Designing a minibinder against an FrmR family regulator

The target is an FrmR family DNA-binding transcriptional regulator from Actinomycetota: MSTETPEAGHGYIQSKDAYLMRLRRIEGQARGLQRMVEEEKYCIDILTQVSAMTKALQAVALGLLEDHISHCVVDAAATGDRDQAEAKIAEASNAIARLVRS

The starting design is a minibinder of 90 residues: NDDEDYEDFDDEDIEELFEELEELEKMLNELKEEISPELFSKLMKLIEKLYEELYEIRETRDPEKFYMLKRAVRKFRQLIVILMDFYKNN

Co-folded model of the target and the binder:
């Protein structure tokens, strides 16, 4: 059971564990693909597994990107330095553009 | 269709997002003299990209892309609000 983080900084640790678990599952999917090829499974069944793995990777990538945007937003709001706020907003803008491009 | 169960969005949802982008563009233009020209240009290019995506979604009706676009527009609003707060409250 994860405890409520006492401060915003601990949210990253929970996200890290979640990402590692997702990546571990994807690693297992890759091993499953290896076995399917070795066993000469029907190609459509292999393509189905490839599609599932692709979607799993895309979900991880989107989560990482959204986490990055959220951190940029928090940093921009917390700074008292005009130039630093604008730099973080520019960084977030680039990340938002990536979010819709894919 | 059950995969399509019913559209999560309709023409009214699309119009609301167009209206939101128009509002955000107006707010960004109010910031033109306050923020650096480089940042203004970058944010205007992002608005143009968001409009392009919305026009495309209006034809394709891809619900996953519409969901992502709404999230992107919401995050963009956060950026504009931070800038407005910074230059109005500092």
């Amino acid at each position: 059971m994860s405890t409520e983080t006492p401060e915003a900084g601990h949210g990253y640790i929970q996200s890290k564990d979640a990402y590692l678990m997702r990546l571990r599952r994807i690693e297992g999917q890759a091993r499953g693909l290896q076995r399917m090829v070795e066993e000469e499974k029907y190609c459509i069944d292999i393509l189905t597994q490839v599609s599932a793995m692709t979607k799993a990777l895309q979900a991880v990538a989107l989560g990482l990107l959204e986490d990055h945007i959220s951190h940029c937003v928090v940093d921009a709001a917390a700074t008292g330095d005009r130039d630093q706020a604008e730099a973080k907003i520019a960084e977030a803008s680039n990340a938002i553009a990536r979010l819709v491009r894919s | 269709n059950d995969d399509e169960d019913y559209e999560d969005f309709d023409d009214e949802d699309i119009e609301e997002l167009f209206e939101e982008l128009e509002e955000l563009e107006k707010m960004l233009n109010e910031l033109k003299e306050e923020i650096s020209p480089e940042l203004f240009s970058k944010l205007m290019k992002l608005i143009e990209k968001l409009y392009e995506e919305l026009y495309e979604i209006r034809e394709t009706r891809d619900p996953e892309k519409f969901y992502m676009l709404k999230r992107a527009v919401r995050k963009f609003r956060q950026l504009i609000v931070i800038l407005m707060d910074f230059y109005k409250n500092n």

The site is a largely helical surface of the target, where hydrophobic residues such as I69, I89, I96 and V100 lie among charged ones such as E66, E86 and R101. The binder meets it with helices 2 and 3 and the loop before helix 2. Every structure and outcome here is a model's prediction, plausible but untested by experiment. Each round makes its substitutions in the running best, initially the starting design, and is judged against it.

1. What does L69Y+I82V do in binder helix 3? The pair is predicted to be neutral and is set aside. Tyrosine at 69 only grazes target V100, as leucine did. The shorter valine at 82 keeps target A76 and A77 but gives up V73 and I89, so those contacts may be dispensable.

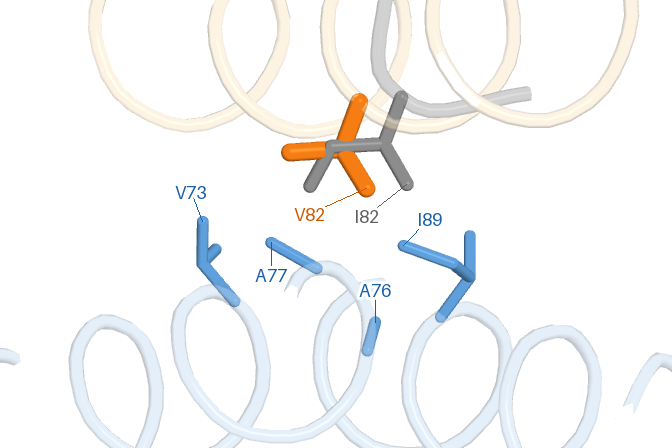
I82V beside target V73, A76, A77 and I89, with the old side chain gray, the new one orange and target residues blue. In every panel, a dashed line is a polar contact in that particular model; some don't hold up in repeat predictions, and the text doesn't count them.

2. How does the design respond to L79A+L83V, further along that helix? It comes out behind in the prediction. Binder L79 lies against target I89, A92, S93 and I96, whereas alanine reaches only I89. Valine at 83 retains leucine's contact with target I89. The lost packing at 79 is the likelier cause, though the substitutions come together.

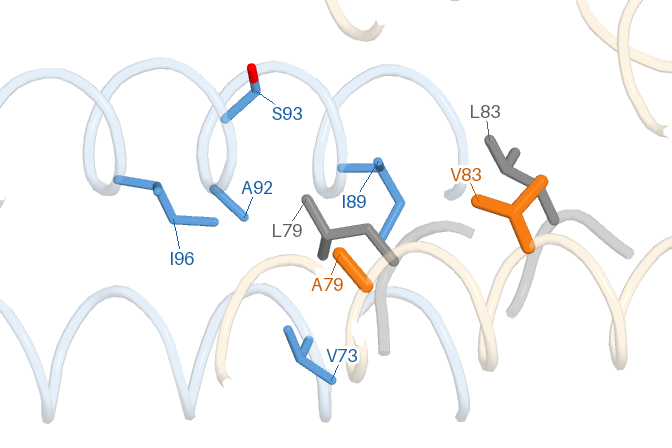
L79A+L83V with target V73, I89, A92, S93 and I96.

3. And L79V on its own? This variant underperforms in silico, so L79 stays. Valine is hydrophobic too, but like alanine it touches only target I89. With the position now isolated, we can infer that oiliness is insufficient: the side chain must also extend toward target A92, S93 and I96.

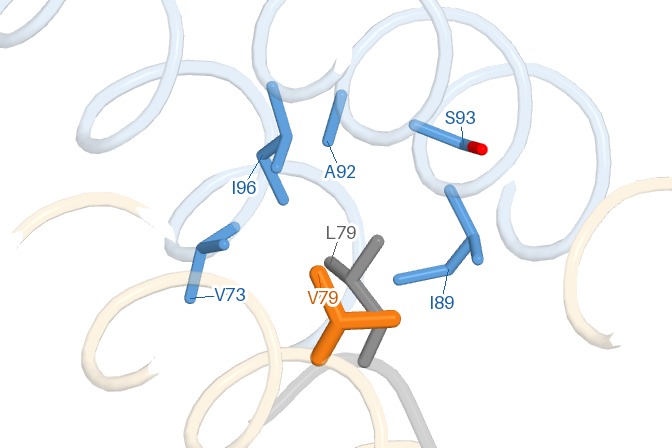
L79V with target V73, I89, A92, S93 and I96.

4. What follows from K42I+Q78R, one substitution in each contacting helix? The pair is predicted to be strongly deleterious, and the model cannot place the binder with confidence. In the running best, K42 rests against target A90 and S93 and hydrogen-bonds to N94, a bond isoleucine's side chain cannot make. Binder Q78 only skims target V73. Without a reliable complex, we cannot apportion the blame.

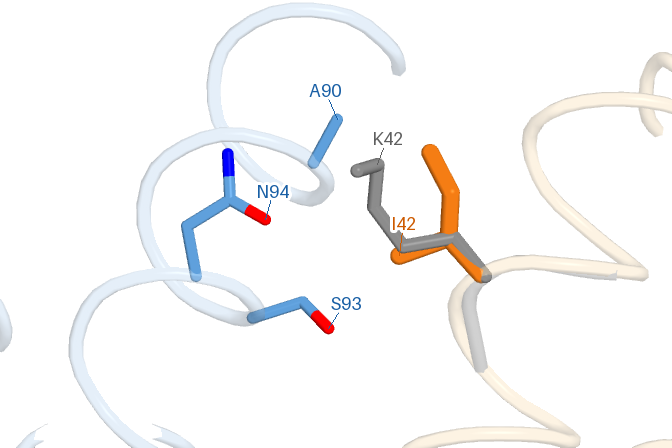
K42I near target A90, S93 and N94, with the variant laid onto the earlier design's pose.

5. What happens with L83M in helix 3? The design comes out behind in the prediction. Methionine meets target I89 just as leucine does, but the surroundings shift. Despite new contacts elsewhere, binder L79 loses target S93 and I96, and binder Y87 loses its hydrogen bond to target E86. Leucine's branched shape may help seat these neighbors.

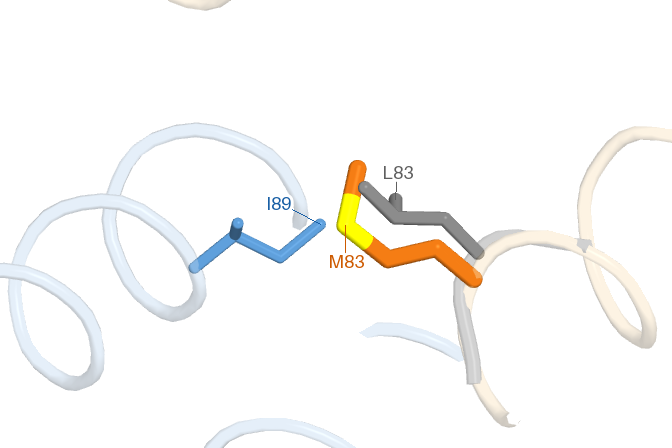
L83M beside target I89, with the old binder laid onto the new pose.

6. How does K42I+A72L fare? It underperforms in silico. Isoleucine at 42 drops the hydrogen bond to target N94 and hardly meets A90 or S93. Leucine at 72 reaches target I96, L99 and V100, which alanine only brushed, but binder K75 and L79 both lose target I96. Either the missing bond or this competition for space could be responsible.

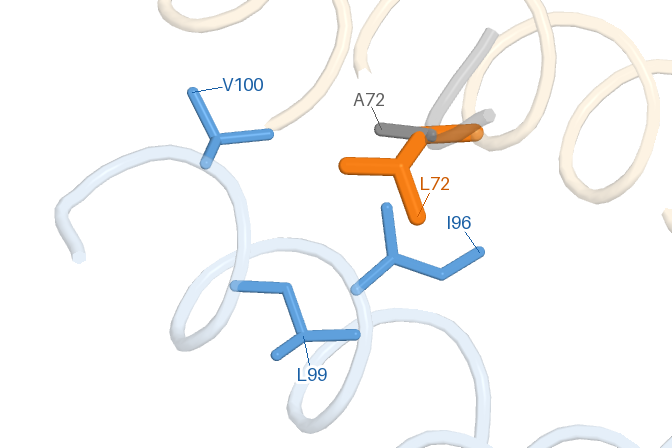
A72L with target I96, L99 and V100.

7. What about K49L in helix 2? It outperforms the running best in silico and takes its place. Binder K49 holds a positive charge close to target R101, which is also positive. Leucine instead settles against target A97, V100 and R101. The gain probably comes from relieving repulsion and adding nonpolar contact, since arginine's long stalk offers a surface for hydrophobic packing.

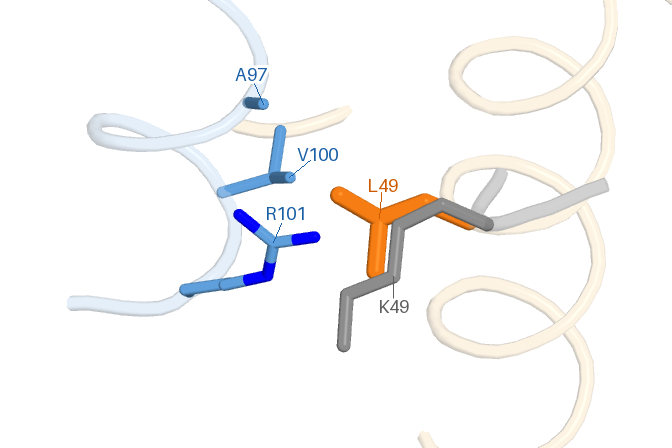
K49L with target A97, V100 and R101.

8. With L49 in place, what does I35F do in the loop before helix 2? The variant falls far behind in the prediction. Both side chains make only glancing contact with target E86, and the one loss elsewhere is between binder M68 and target V100. The contacts do not explain so large a drop.

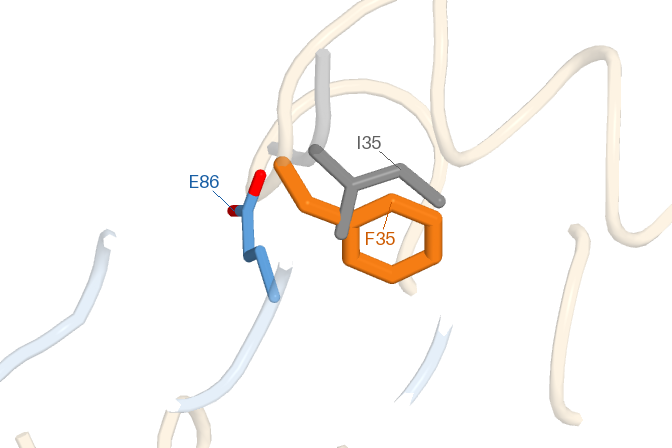
I35F beside target E86.

9. Where does L46N+A72M leave us? Level with the running best in the prediction, so neither substitution is kept. Binder L46 covers target S93, I96 and A97, while asparagine concentrates on S93, hydrogen-bonding to its side chain and backbone. Methionine at 72 spreads across target E66, I96, L99 and V100. Gains and losses may cancel, or both substitutions may matter little.

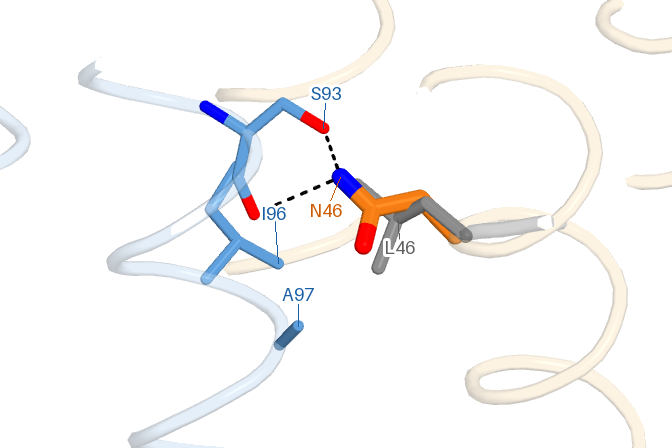
L46N with target S93, I96 and A97.

10. What is the effect of M68K+K75M, an exchange within helix 3? It is predicted to be beneficial, and both substitutions enter the running best. Lysine at 68 touches target L62 and V100 and hydrogen-bonds to the backbone of L99 and S102, at the chain's end. Methionine at 75 gives up a hydrogen bond to target S70, keeps I69 and I96, and adds L65 and E66. Each plausibly suits its setting, an amine by backbone oxygens and a nonpolar chain among mostly hydrophobic residues, but neither earns the credit alone.

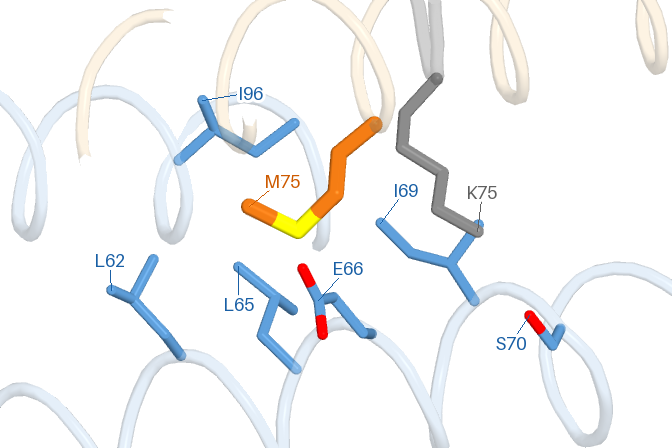
K75M with target L62, L65, E66, I69, S70 and I96.

11. What if we now make L39N+M75K? The design underperforms by a wide margin in silico. Binder L39, in helix 2, lies across target E86, I89 and A90, and asparagine trades that packing for hydrogen bonds to E86. Lysine at 75 regains target S70 but loses L65 and E66. The new hydrogen bonds apparently cannot repay the lost packing, though each position's share is unknown.

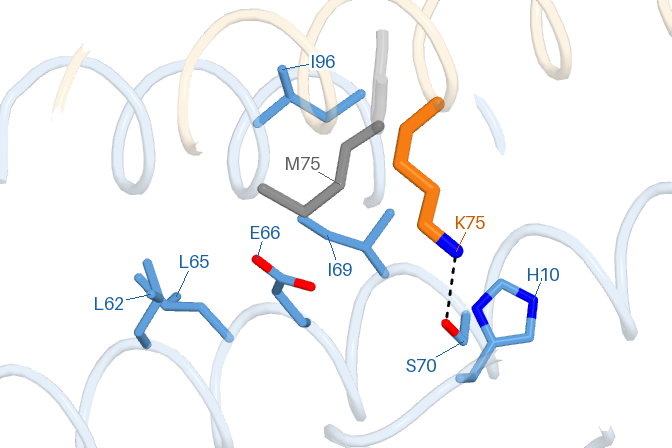
M75K with target H10, L62, L65, E66, I69, S70 and I96.

12. How does E53A affect helix 2? It is predicted to be deleterious. Binder E53 leans on target V100, which alanine scarcely reaches, and binder K68 also loses V100. Even a charged side chain has carbons that can cover a hydrophobic neighbor, and that coverage may be what matters here.

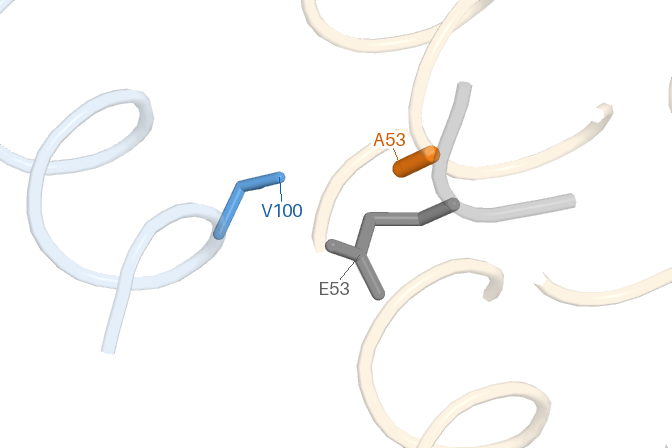
E53A beside target V100.

13. What comes of L49I+E64Y? The pair comes out ahead in the prediction and becomes the running best. Isoleucine at 49 keeps target R101 but lets go of A97 and V100. At 64, in helix 3, tyrosine forfeits glutamate's salt bridge to target K55, yet lies against K55 and Q58 and hydrogen-bonds to Q58. The ring's broader contact is a plausible source of the gain, though it is not tested alone.

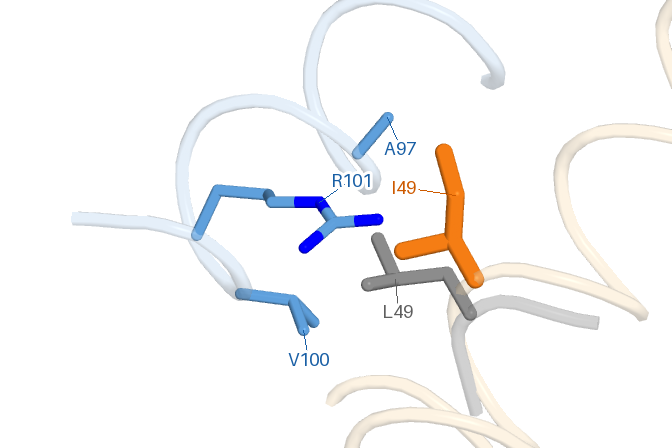
L49I with target A97, V100 and R101.

14. What does R74N+L79Y bring to helix 3? A strongly deleterious result in the prediction. Binder R74 only brushes target E66, and asparagine finds no lasting partner. Tyrosine at 79 keeps target I89, A92 and I96 and gains V73, but loses I69 and S93, while binder L39, K42 and Y64 also shed contacts. The ring may be too bulky for leucine's place, although R74N could contribute.

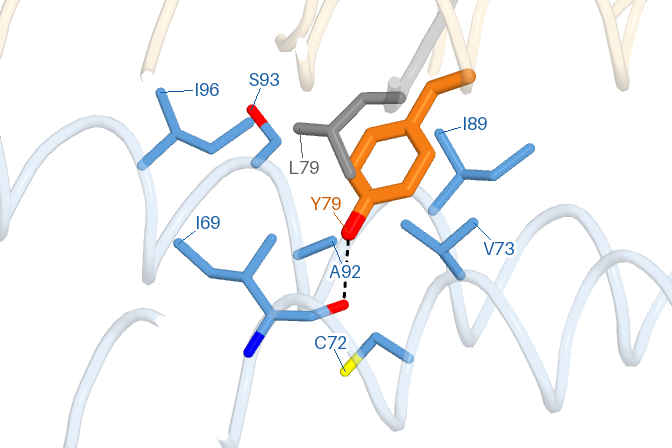
L79Y with target I69, C72, V73, I89, A92, S93 and I96.

15. And L43T+I82W? This pair comes out behind in the prediction. Binder position 43, in helix 2, is marginal to the interface with either residue. Tryptophan at 82 adds target A76, A77 and A85 and a hydrogen bond to the backbone of V73. Meanwhile, binder K42 loses its bond to target N94, and L79 loses S93 and I96. A large side chain may gain locally while unseating more valuable contacts.

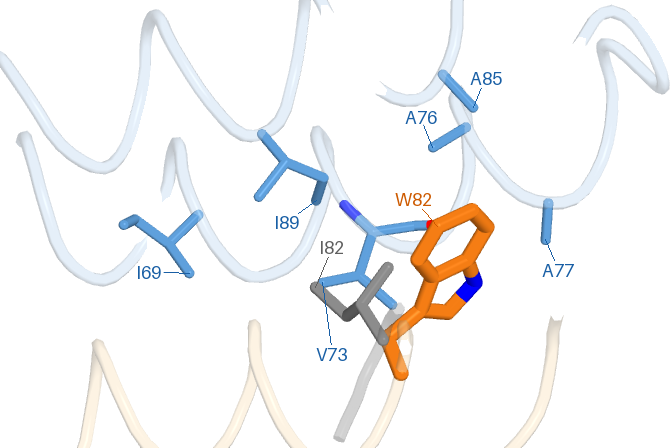
I82W with target I69, V73, A76, A77, A85 and I89.

16. How does E53N+Y67S compare? It is predicted to be neutral, leaving the running best unchanged. Asparagine at 53 still rests on target V100, and serine at 67, in helix 3, gives up only a faint contact with target L62. Read alongside E53A, this suggests that position 53 needs reach more than negative charge.

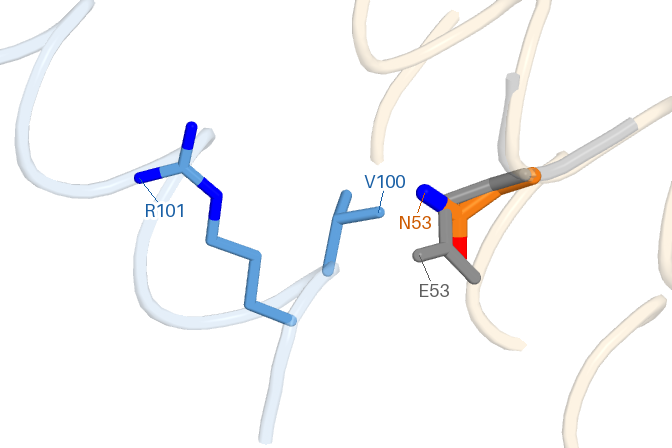
E53N with target V100 and R101.

17. What do we get from L43F+L79I? A design that underperforms in silico. Phenylalanine at 43 makes fuller contact with target I89 and S93, but isoleucine at 79 keeps only I69, losing I89, A92, S93 and I96. Isoleucine matches leucine in size yet branches nearer the backbone, as valine does. Shape therefore seems to matter at 79, with the caveat that L43F comes along.

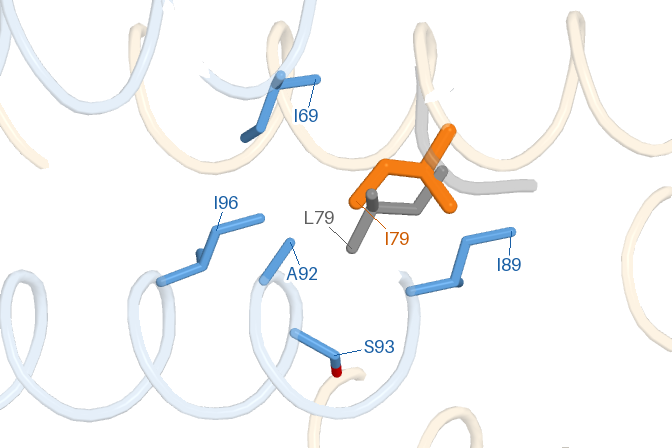
L79I with target I69, I89, A92, S93 and I96.

18. What happens with S36P+Y87R, in the loop and helix 3? The prediction shows little change, and the pair is not kept. Binder S36 and Y87 both hydrogen-bond to target E86, and Y87 also bonds to and lies against target R82. Proline merely rests against E86, and arginine hardly meets R82. These polar contacts appear less important than their neat pairing suggests.

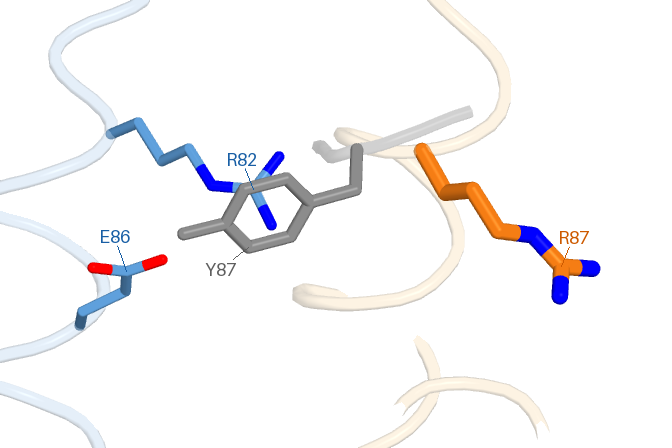
Y87R with target R82 and E86.

19. What does D2N do near the binder's N-terminus? It is predicted to be neutral and is not adopted. Neither residue in this loop has a lasting contact with the target, so removing the charge presumably matters little. Binder K42 loses some packing against target N94, with no evident cost.

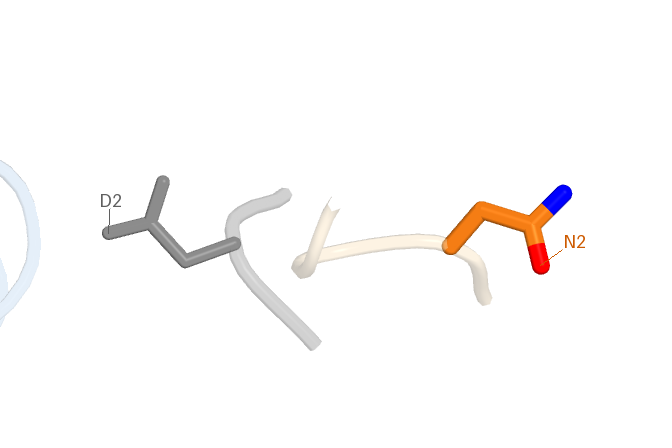
D2N with the old binder laid onto the new pose and no target residue close enough to draw.

The overall best is the design from round 13, carrying K49I+E64Y+M68K+K75M. It comes out far ahead of the start in the prediction, and its interface is modelled with confidence.

Its sequence is: NDDEDYEDFDDEDIEELFEELEELEKMLNELKEEISPELFSKLMKLIEILYEELYEIRETRDPYKFYKLKRAVRMFRQLIVILMDFYKNN

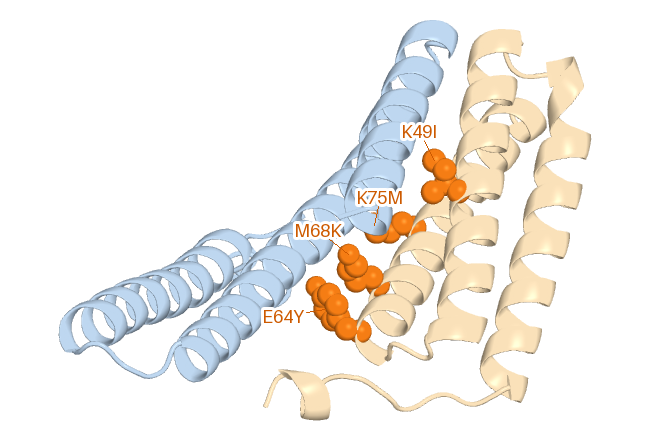
The whole final complex, with the target pale blue, the binder pale orange and side chains that differ from the start as orange spheres.

What, then, does this target want from a binder? The predictions favor a well-fitted hydrophobic core. Leucine at binder position 79 spans target I69, I89, A92, S93 and I96, and every replacement tried falls behind, whether alone or paired. Leucine is also preferred at 83, against target I89. Less directly, paired substitutions support leucine at 39, over target I89 and A90, and methionine at 75, among target L65, I69 and I96.

Around that core, the predictions favor an uncharged, hydrophobic residue at binder position 49 beside target R101, and enough side chain at 53 to cover target V100. The best design also has K42 bonding to target N94, Y64 against target K55 and Q58, and K68 bonding to the target's terminal backbone, though none is tested in isolation. The binder's hydrogen bonds to target E86 from positions 36 and 87 look more negotiable.

The predictions disfavor a positive charge at binder position 49, alanine at 53, phenylalanine at 35, and probably polar residues at 39 and 75 when introduced together. They also counsel caution with added bulk at 72 or 82 when it pulls binder L79 away from target I96.